Single edits to a minibinder against a Bacteroidota putative transcriptional regulator

The target is a putative transcriptional regulator from Bacteroidota.

Target sequence: MDIKRVERISKALSDPSRIKILQSVSKKKTCLYCTEIGDIIDLAQPSISHHLKQLVDADLIISEKEGRSVKYRLNNEVIDDYTKFLTDLKV

Starting binder, the first reference: SNAPFLRLQNIHANDLLERAKKIPLSNKKQQALLATLIEAYYQGMRRFAREQKRKGIPLAPEAQRVYAKFKEARRLIKEKMRLSQ

Backbone model:
């Protein structure tokens, strides 16, 4: 995992709204639609869309268009890679 | 609640602070990597604290401790990078 990718992931994880979104997506185990996220997170839709873009750009979640909605799921491969990177920093 | 966020930030703060204390002056490449990580987490925590203040919410003691750890890690790594020149 290169430094630019690590930096993008670290920045994405450094926000409480984005952590709440990740937890919500994780609990669904399959997908979470953008409208469902608005019901769970007390933020306006443009703010939620911005956070989702940051998470997608960091590869932490995967988006898929379904009709007029977008659904999201965790990218476990990236989460595992980042976790391993952090673990390997320990002496 | 902000508890999951703060738990994650505390894990990073403890790890990055220990690394900043222990990293040798001879490890310039690792210093730059560590500084990049510390800056990302420091700026995230700074933004969180400013938002809490803007909302009139006193920063929780756990959040104060985490923020202080990132500030100290940032101070240490910047000083080591300066001394490594």
């Amino acid at each position: 995992m290169d430094i630019k990718r690590v930096e993008r992931i670290s920045k994405a994880l450094s926000d409480p709204s984005r952590i709440k979104i990740l937890q919500s997506v994780s609990k669904k185990k399959t997908c979470l639609y953008c409208t469902e996220i608005g019901d769970i997170i007390d933020l306006a839709q443009p703010s939620i869309s911005h956070h989702l873009k940051q998470l997608v750009d960091a590869d932490l979640i995967i988006s898929e268009k379904e009709g007029r909605s977008v659904k999201y799921r965790l990218n476990n491969e990236v989460i595992d890679d980042y976790t391993k990177f952090l673990t390997d920093l320990k002496v | 609640s902000n508890a999951p966020f703060l738990r994650l930030q505390n894990i990073h703060a403890n790890d990055l602070l220990e690394r900043a204390k222990k990293i040798p002056l001879s490890n310039k490449k690792q210093q730059a990597l560590l500084a990049t990580l510390i800056e990302a987490y420091y700026q995230g925590m700074r933004r969180f604290a400013r938002e809490q203040k803007r909302k009139g919410i006193p920063l929780a003691p756990e959040a104060q401790r985490v923020y202080a750890k990132f500030k100290e890690a940032r101070r240490l790594i910047k000083e080591k990078m300066r001394l490594s020149q």

Every structure and outcome here is a computed prediction, with nothing measured in a lab.

With L to F at position 33, binding is expected to stay level with the reference. The leucine, on the binder's second helix, rests against target I3 and F85, and phenylalanine meets the same residues. This hydrophobic patch seems to accept either a branched chain or a ring. L33 stays.

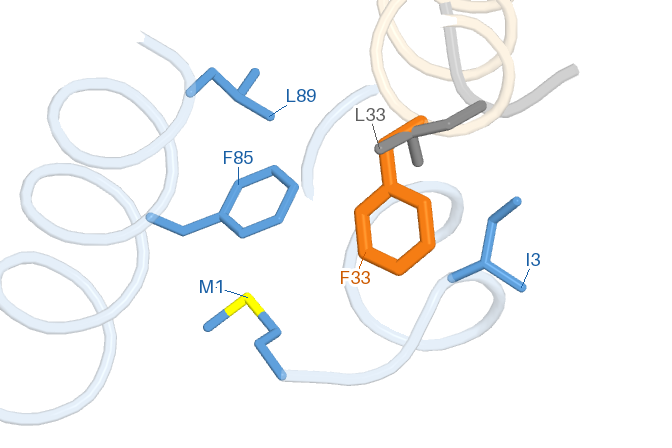
L to F at position 33 near target I3 and F85, with the old side chain gray, the new one orange and target residues blue. Only one of the repeated predictions is pictured each time, with dashes for its possible hydrogen bonds; only those that persist from model to model count as bonds in the text.

Q to R at position 9 gives a predicted loss in affinity. From the first helix, the binder's glutamine hydrogen bonds to the backbone of target L13, whereas the arginine variant cannot be placed reliably. A backbone partner has little freedom to move, so the longer, charged side chain may not fit the geometry. Q9 is kept.

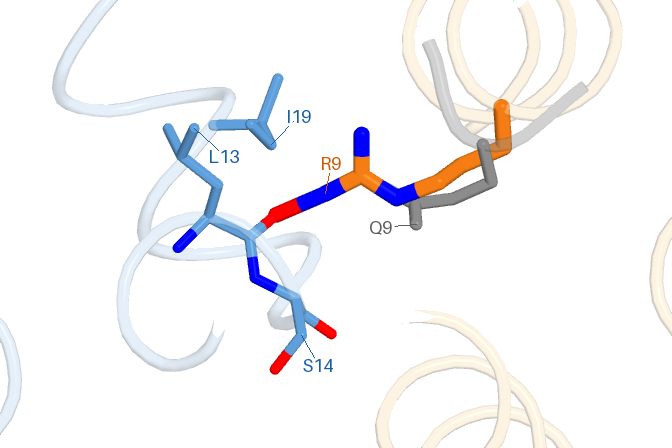
Q to R at position 9, with target L13, S14 and I19.

As for F to D at position 5, the binder is predicted to bind worse. Its first-helix phenylalanine lies across target S14, D15 and P16, and with aspartate there is no dependable bound arrangement. A small carboxylate probably covers that surface poorly, and it could also repel target D15. The reference keeps F5.

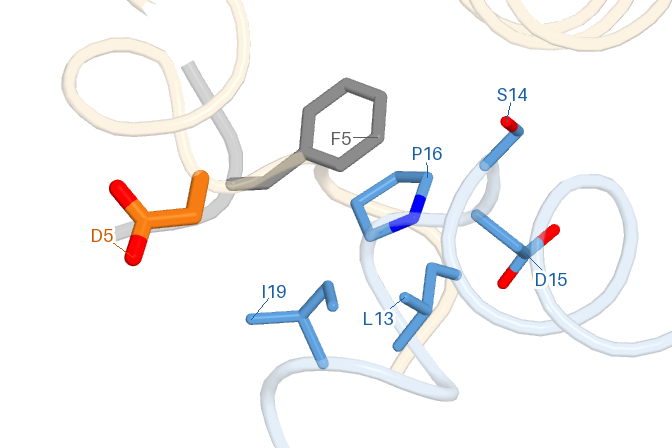
F to D at position 5, laid onto the reference pose beside target S14, D15 and P16.

After P to E at position 4, the modelled affinity decreases. The proline, early in the binder's first helix, sits against target Q23. The glutamate variant's placement is too uncertain to give contacts, but the compact, rigid ring may help both to meet the target and to shape the start of the helix. P4 stays.

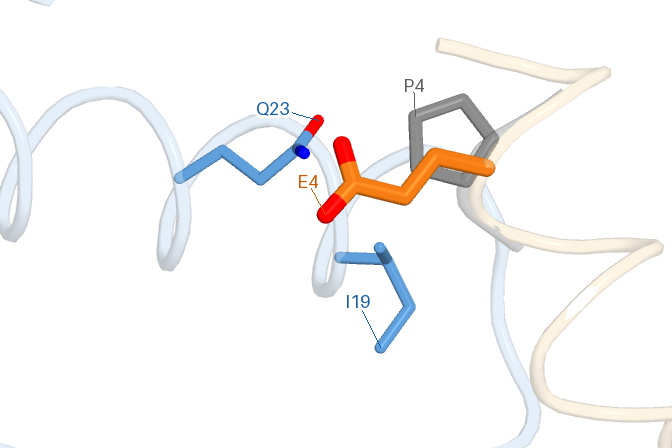
P to E at position 4, laid onto the reference pose near target I19 and Q23.

Once Y to S at position 41 is made, binding is expected to fall below the reference. This second-helix tyrosine leans on target S10 and hydrogen bonds to target Y82. The serine variant has no reliable pose. Lost reach is a possible cause, though this variant alone cannot show that either contact is required. Y41 is retained.

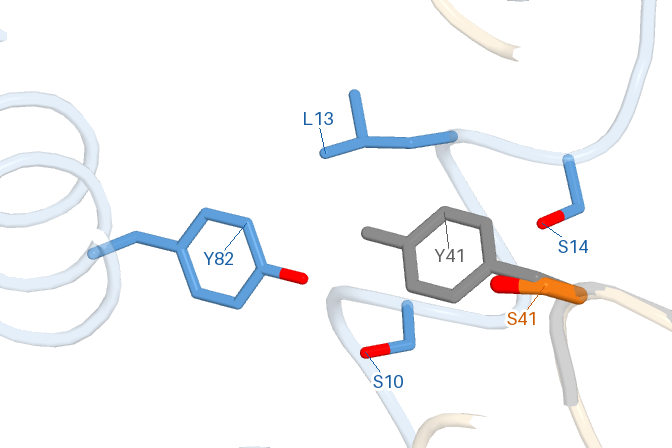
Y to S at position 41, with target S10, L13, S14 and Y82.

Y to N at position 41 gives essentially no change in predicted affinity. Asparagine only grazes target S10 and S14, and the hydrogen bond to target Y82 is gone. This reference can evidently do without the tyrosine, and the contacts don't explain why asparagine passes where serine does not. With nothing gained, Y41 stays.

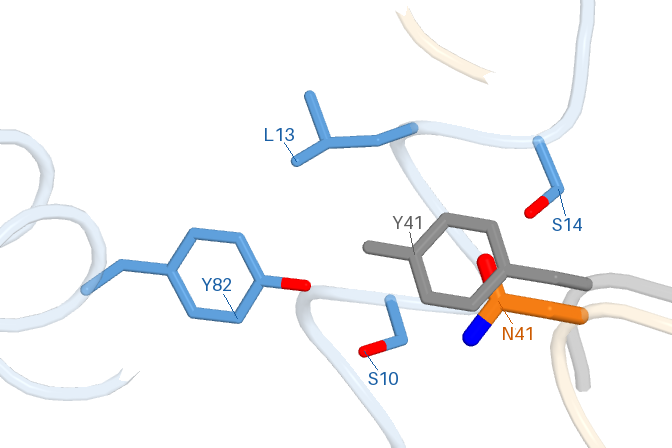
Y to N at position 41, beside target S10, S14 and Y82.

With F to Y at position 48, the binder is predicted to bind better. Either ring reaches from the second helix to target P16, and aromatic rings generally pair well with proline. The added hydroxyl makes no new contact, so the source of the gain is unclear. The edit is carried forward into a new reference.

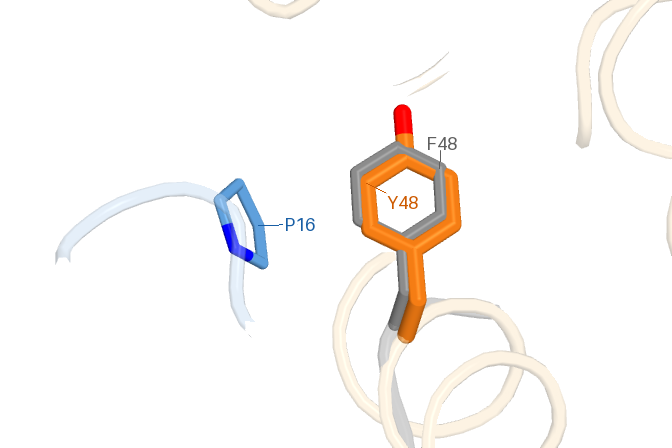
F to Y at position 48, next to target P16.

For R to A at position 19, the computed affinity increases by a large margin. In the reference, this first-helix arginine contacts target L89, and alanine still does. Elsewhere, binder D15 now meets target K90 and forms a salt bridge with it. A plausible reading is that removing a long, positive side chain lets the target's lysine approach the aspartate without crowding or repulsion. This variant, with A19 and Y48, becomes the reference.

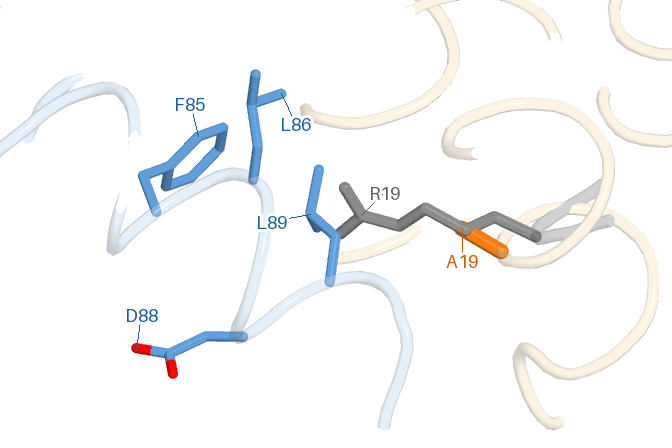
R to A at position 19, with target F85, L86, D88 and L89.

With Q to K at position 30, binding is expected to match the reference. The second-helix glutamine hardly reaches target L89, while lysine lies against it and hydrogen bonds to the backbones of target L89 and V91. Those bonds may only repay the cost of taking a flexible, charged group out of water. Q30 stays.

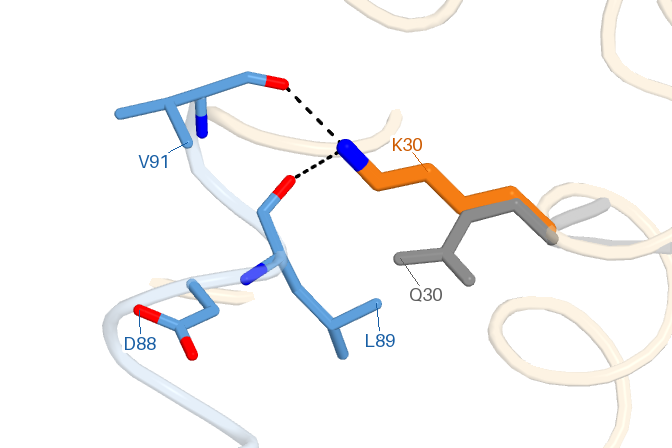
Q to K at position 30, near target D88, L89 and V91.

G to D at position 44 brings a large predicted loss in affinity. The glycine, in the binder's second helix, just brushes target S14, and the aspartate variant finds no convincing placement. The helix probably passes too close to the target here to admit a charged side chain. A residue with little contact can still matter for the room it leaves, and G44 is kept.

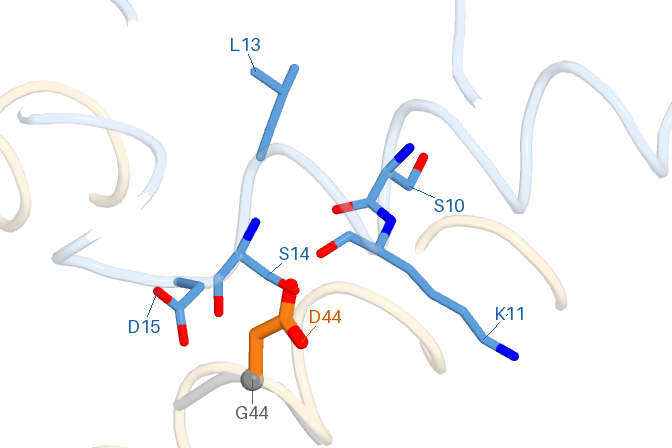
G to D at position 44, laid onto the reference pose by target S10, K11 and S14.

As for Y to H at position 41, the binder is predicted to bind about as well as before. Its tyrosine currently covers target S10 and S14 and hydrogen bonds to target Y82. Histidine stays against target S10 and hydrogen bonds to both serines. Meanwhile binder H12 bonds to target Y82 and touches target L86, and binder L8 reaches target L13. The new contacts appear to offset the lost ones, and Y41 remains.

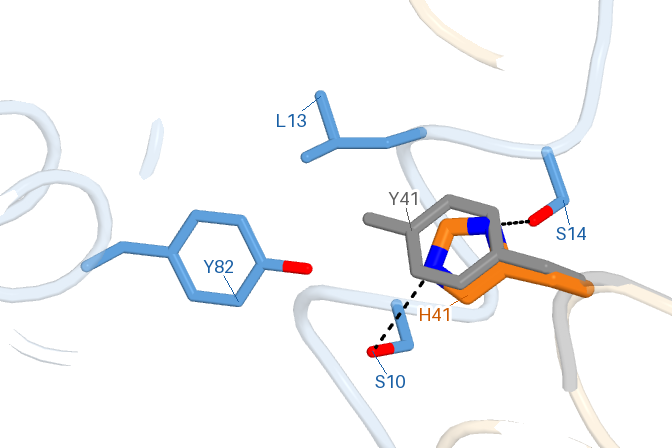
Y to H at position 41, with target S10, S14 and Y82.

After F to S at position 5, the modelled affinity drops sharply. In this reference the ring spans target S14, D15, P16 and I19, and the serine variant cannot be positioned with any certainty. Serine is neutral, so charge repulsion cannot explain both losses at this position. The likelier common cause is the missing broad, hydrophobic surface. F5 stays.

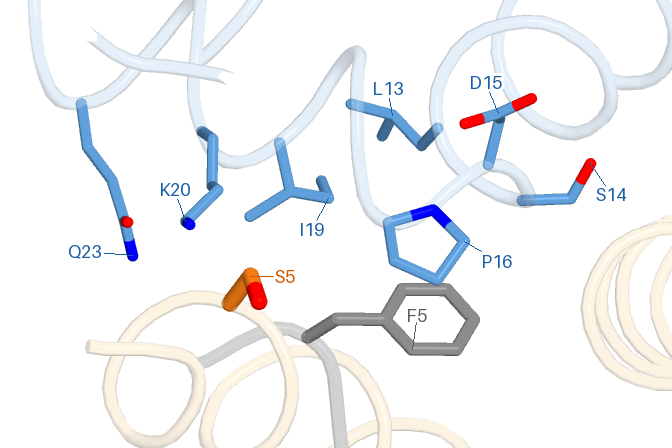
F to S at position 5, with target S14, D15, P16 and I19.

Once D to Y at position 15 is made, binding is expected to hold level. The binder gives up its first-helix salt bridge to target K90, but the tyrosine lies along target L86, T87 and K90. Binder H12 also gains contact with target Y82 and L86, including a hydrogen bond to the former. Wider packing seems to substitute for the charge pair without surpassing it, so the binder keeps D15.

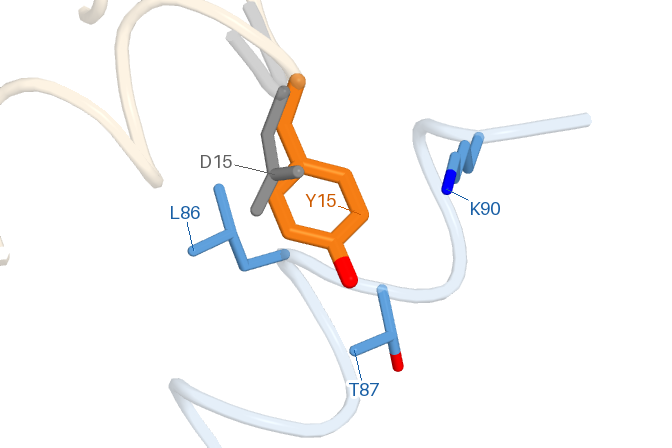
D to Y at position 15, beside target L86, T87 and K90.

L to F at position 34 gives a loss in predicted affinity. The second-helix leucine only skims target L89, whereas phenylalanine presses against it, and binder R47 gains a hydrogen bond to the backbone of target S14. These added contacts don't explain a loss. Perhaps the bulkier ring fits less well within the binder itself. L34 stays.

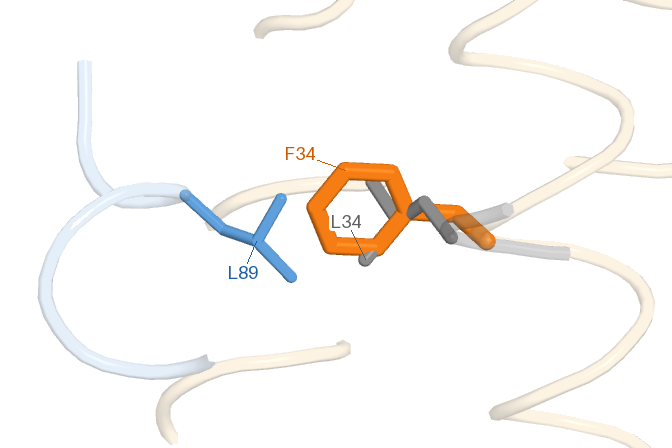
L to F at position 34, next to target L89.

With L to P at position 34, the binder is predicted to bind far worse. Proline touches target L89 as lightly as leucine does, and binder R47 again bonds to the backbone of target S14. The cause more likely lies in the binder's helix, since proline lacks the amide hydrogen needed for helical bonding. Both edits here would fit a structural role for L34, which is kept.

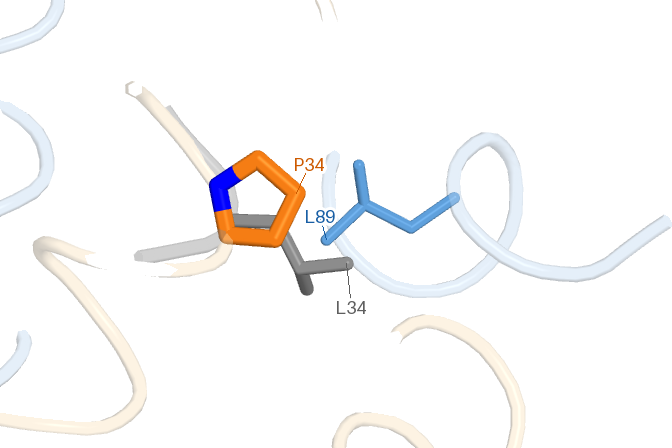
L to P at position 34, with target L89.

For Y to N at position 41, now in a reference carrying A19 and Y48, the computed affinity decreases greatly. Firm contact with target S10 and S14 fades to a graze, and the hydrogen bond to target Y82 disappears. Asparagine makes the same light contacts in the starting design at no apparent cost, so they don't explain the difference. Tolerance of an edit seems to depend on the rest of the sequence. Y41 stays.

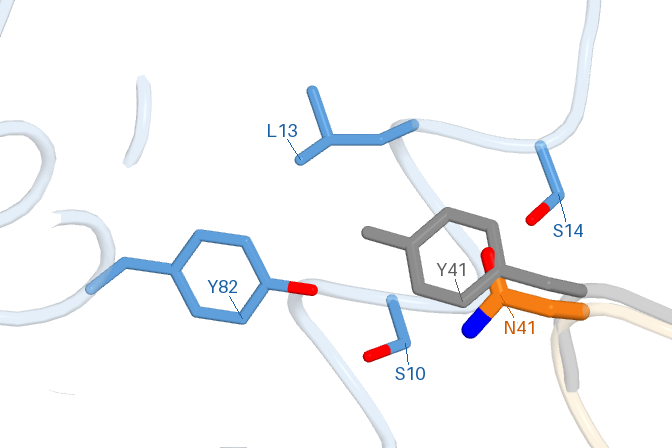
Y to N at position 41, with target S10, L13, S14 and Y82.

With L to A at position 37, binding is expected to rise above the reference. The second-helix leucine sits against target V6 and F85, while alanine makes only faint contact with target V6, S10 and F85. In exchange, binder E18 meets target K90, binder L33 meets target D2, and binder L34 settles onto target L89. Removing bulk may let both helices seat more closely. A37 joins A19 and Y48 in the new reference.

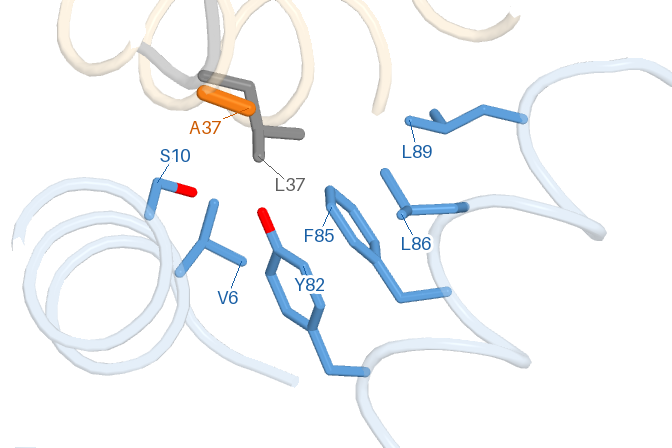
L to A at position 37, near target V6, S10 and F85.

Y to F at position 48, which restores the starting residue, leaves predicted affinity about unchanged. Both rings rest on target P16. The ring thus looks like the useful part, and the hydroxyl's earlier advantage does not show once A19 and A37 are in the binder. The reference keeps Y48.

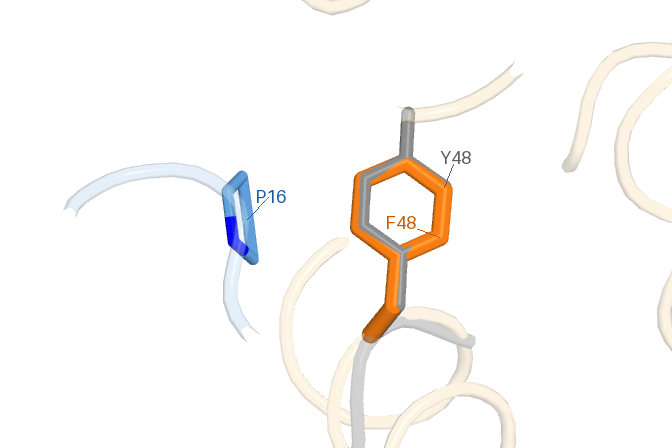
Y to F at position 48, beside target P16.

As for Q to K at position 30 in this reference, the binder is again predicted to bind about as well as before. Glutamine now lies against target L89, and lysine trades that contact for a hydrogen bond to the backbone of target D88. The exchange appears even, suggesting that either long polar side chain can serve. Q30 stays.

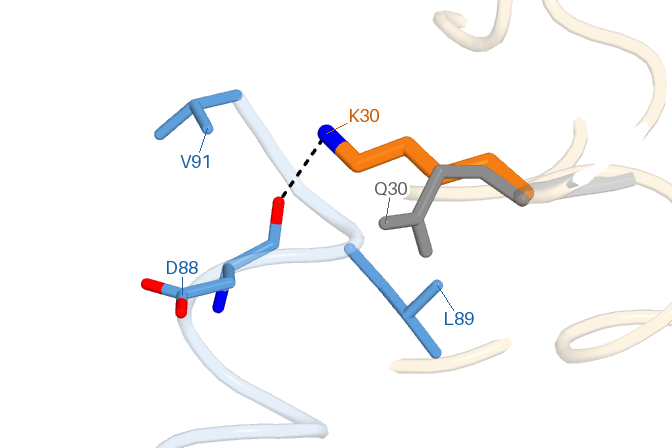
Q to K at position 30, with target D88, L89 and V91.

The best design overall combines R to A at position 19, L to A at position 37 and F to Y at position 48. It is predicted to bind far better than the start, and its interface is modelled with confidence.

Final sequence: SNAPFLRLQNIHANDLLEAAKKIPLSNKKQQALLATAIEAYYQGMRRYAREQKRKGIPLAPEAQRVYAKFKEARRLIKEKMRLSQ

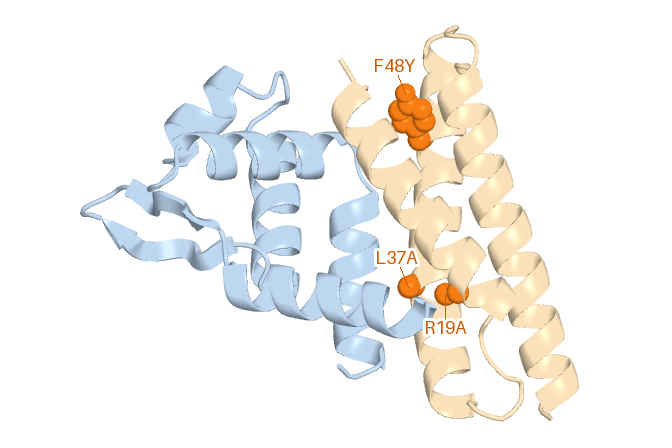
The whole final complex, with the target pale blue, the binder pale orange and the changed binder side chains A19, A37 and Y48 as orange spheres.

On the binder's first helix, the predictions favor a large hydrophobic ring at position 5 over target S14, D15, P16 and I19. Beside it they prefer proline at 4 against target Q23, and glutamine at 9 for the backbone of target L13. Near target L89 and K90, they favor a small residue at binder position 19, while position 15 can supply either an aspartate salt bridge or tyrosine packing.

On the second helix, they favor leucine or phenylalanine at 33 for target I3 and F85, leucine at 34, little bulk at 37 and 44, and an aromatic ring at 48 for target P16. Binder position 41 is most dependable with a ring that can hydrogen bond, either tyrosine or histidine, facing target S10 and S14. Binder position 30 accepts glutamine or lysine.

The predictions argue against small polar residues at binder positions 5 and 41, although asparagine at 41 is tolerated in the starting sequence. They also disfavor glutamate at 4, arginine at 9 or 19, phenylalanine or proline at 34, and aspartate at 44. In this series, trimming side chains at 19 and 37 while keeping the aromatic contacts does more for predicted binding than adding contacts with larger residues.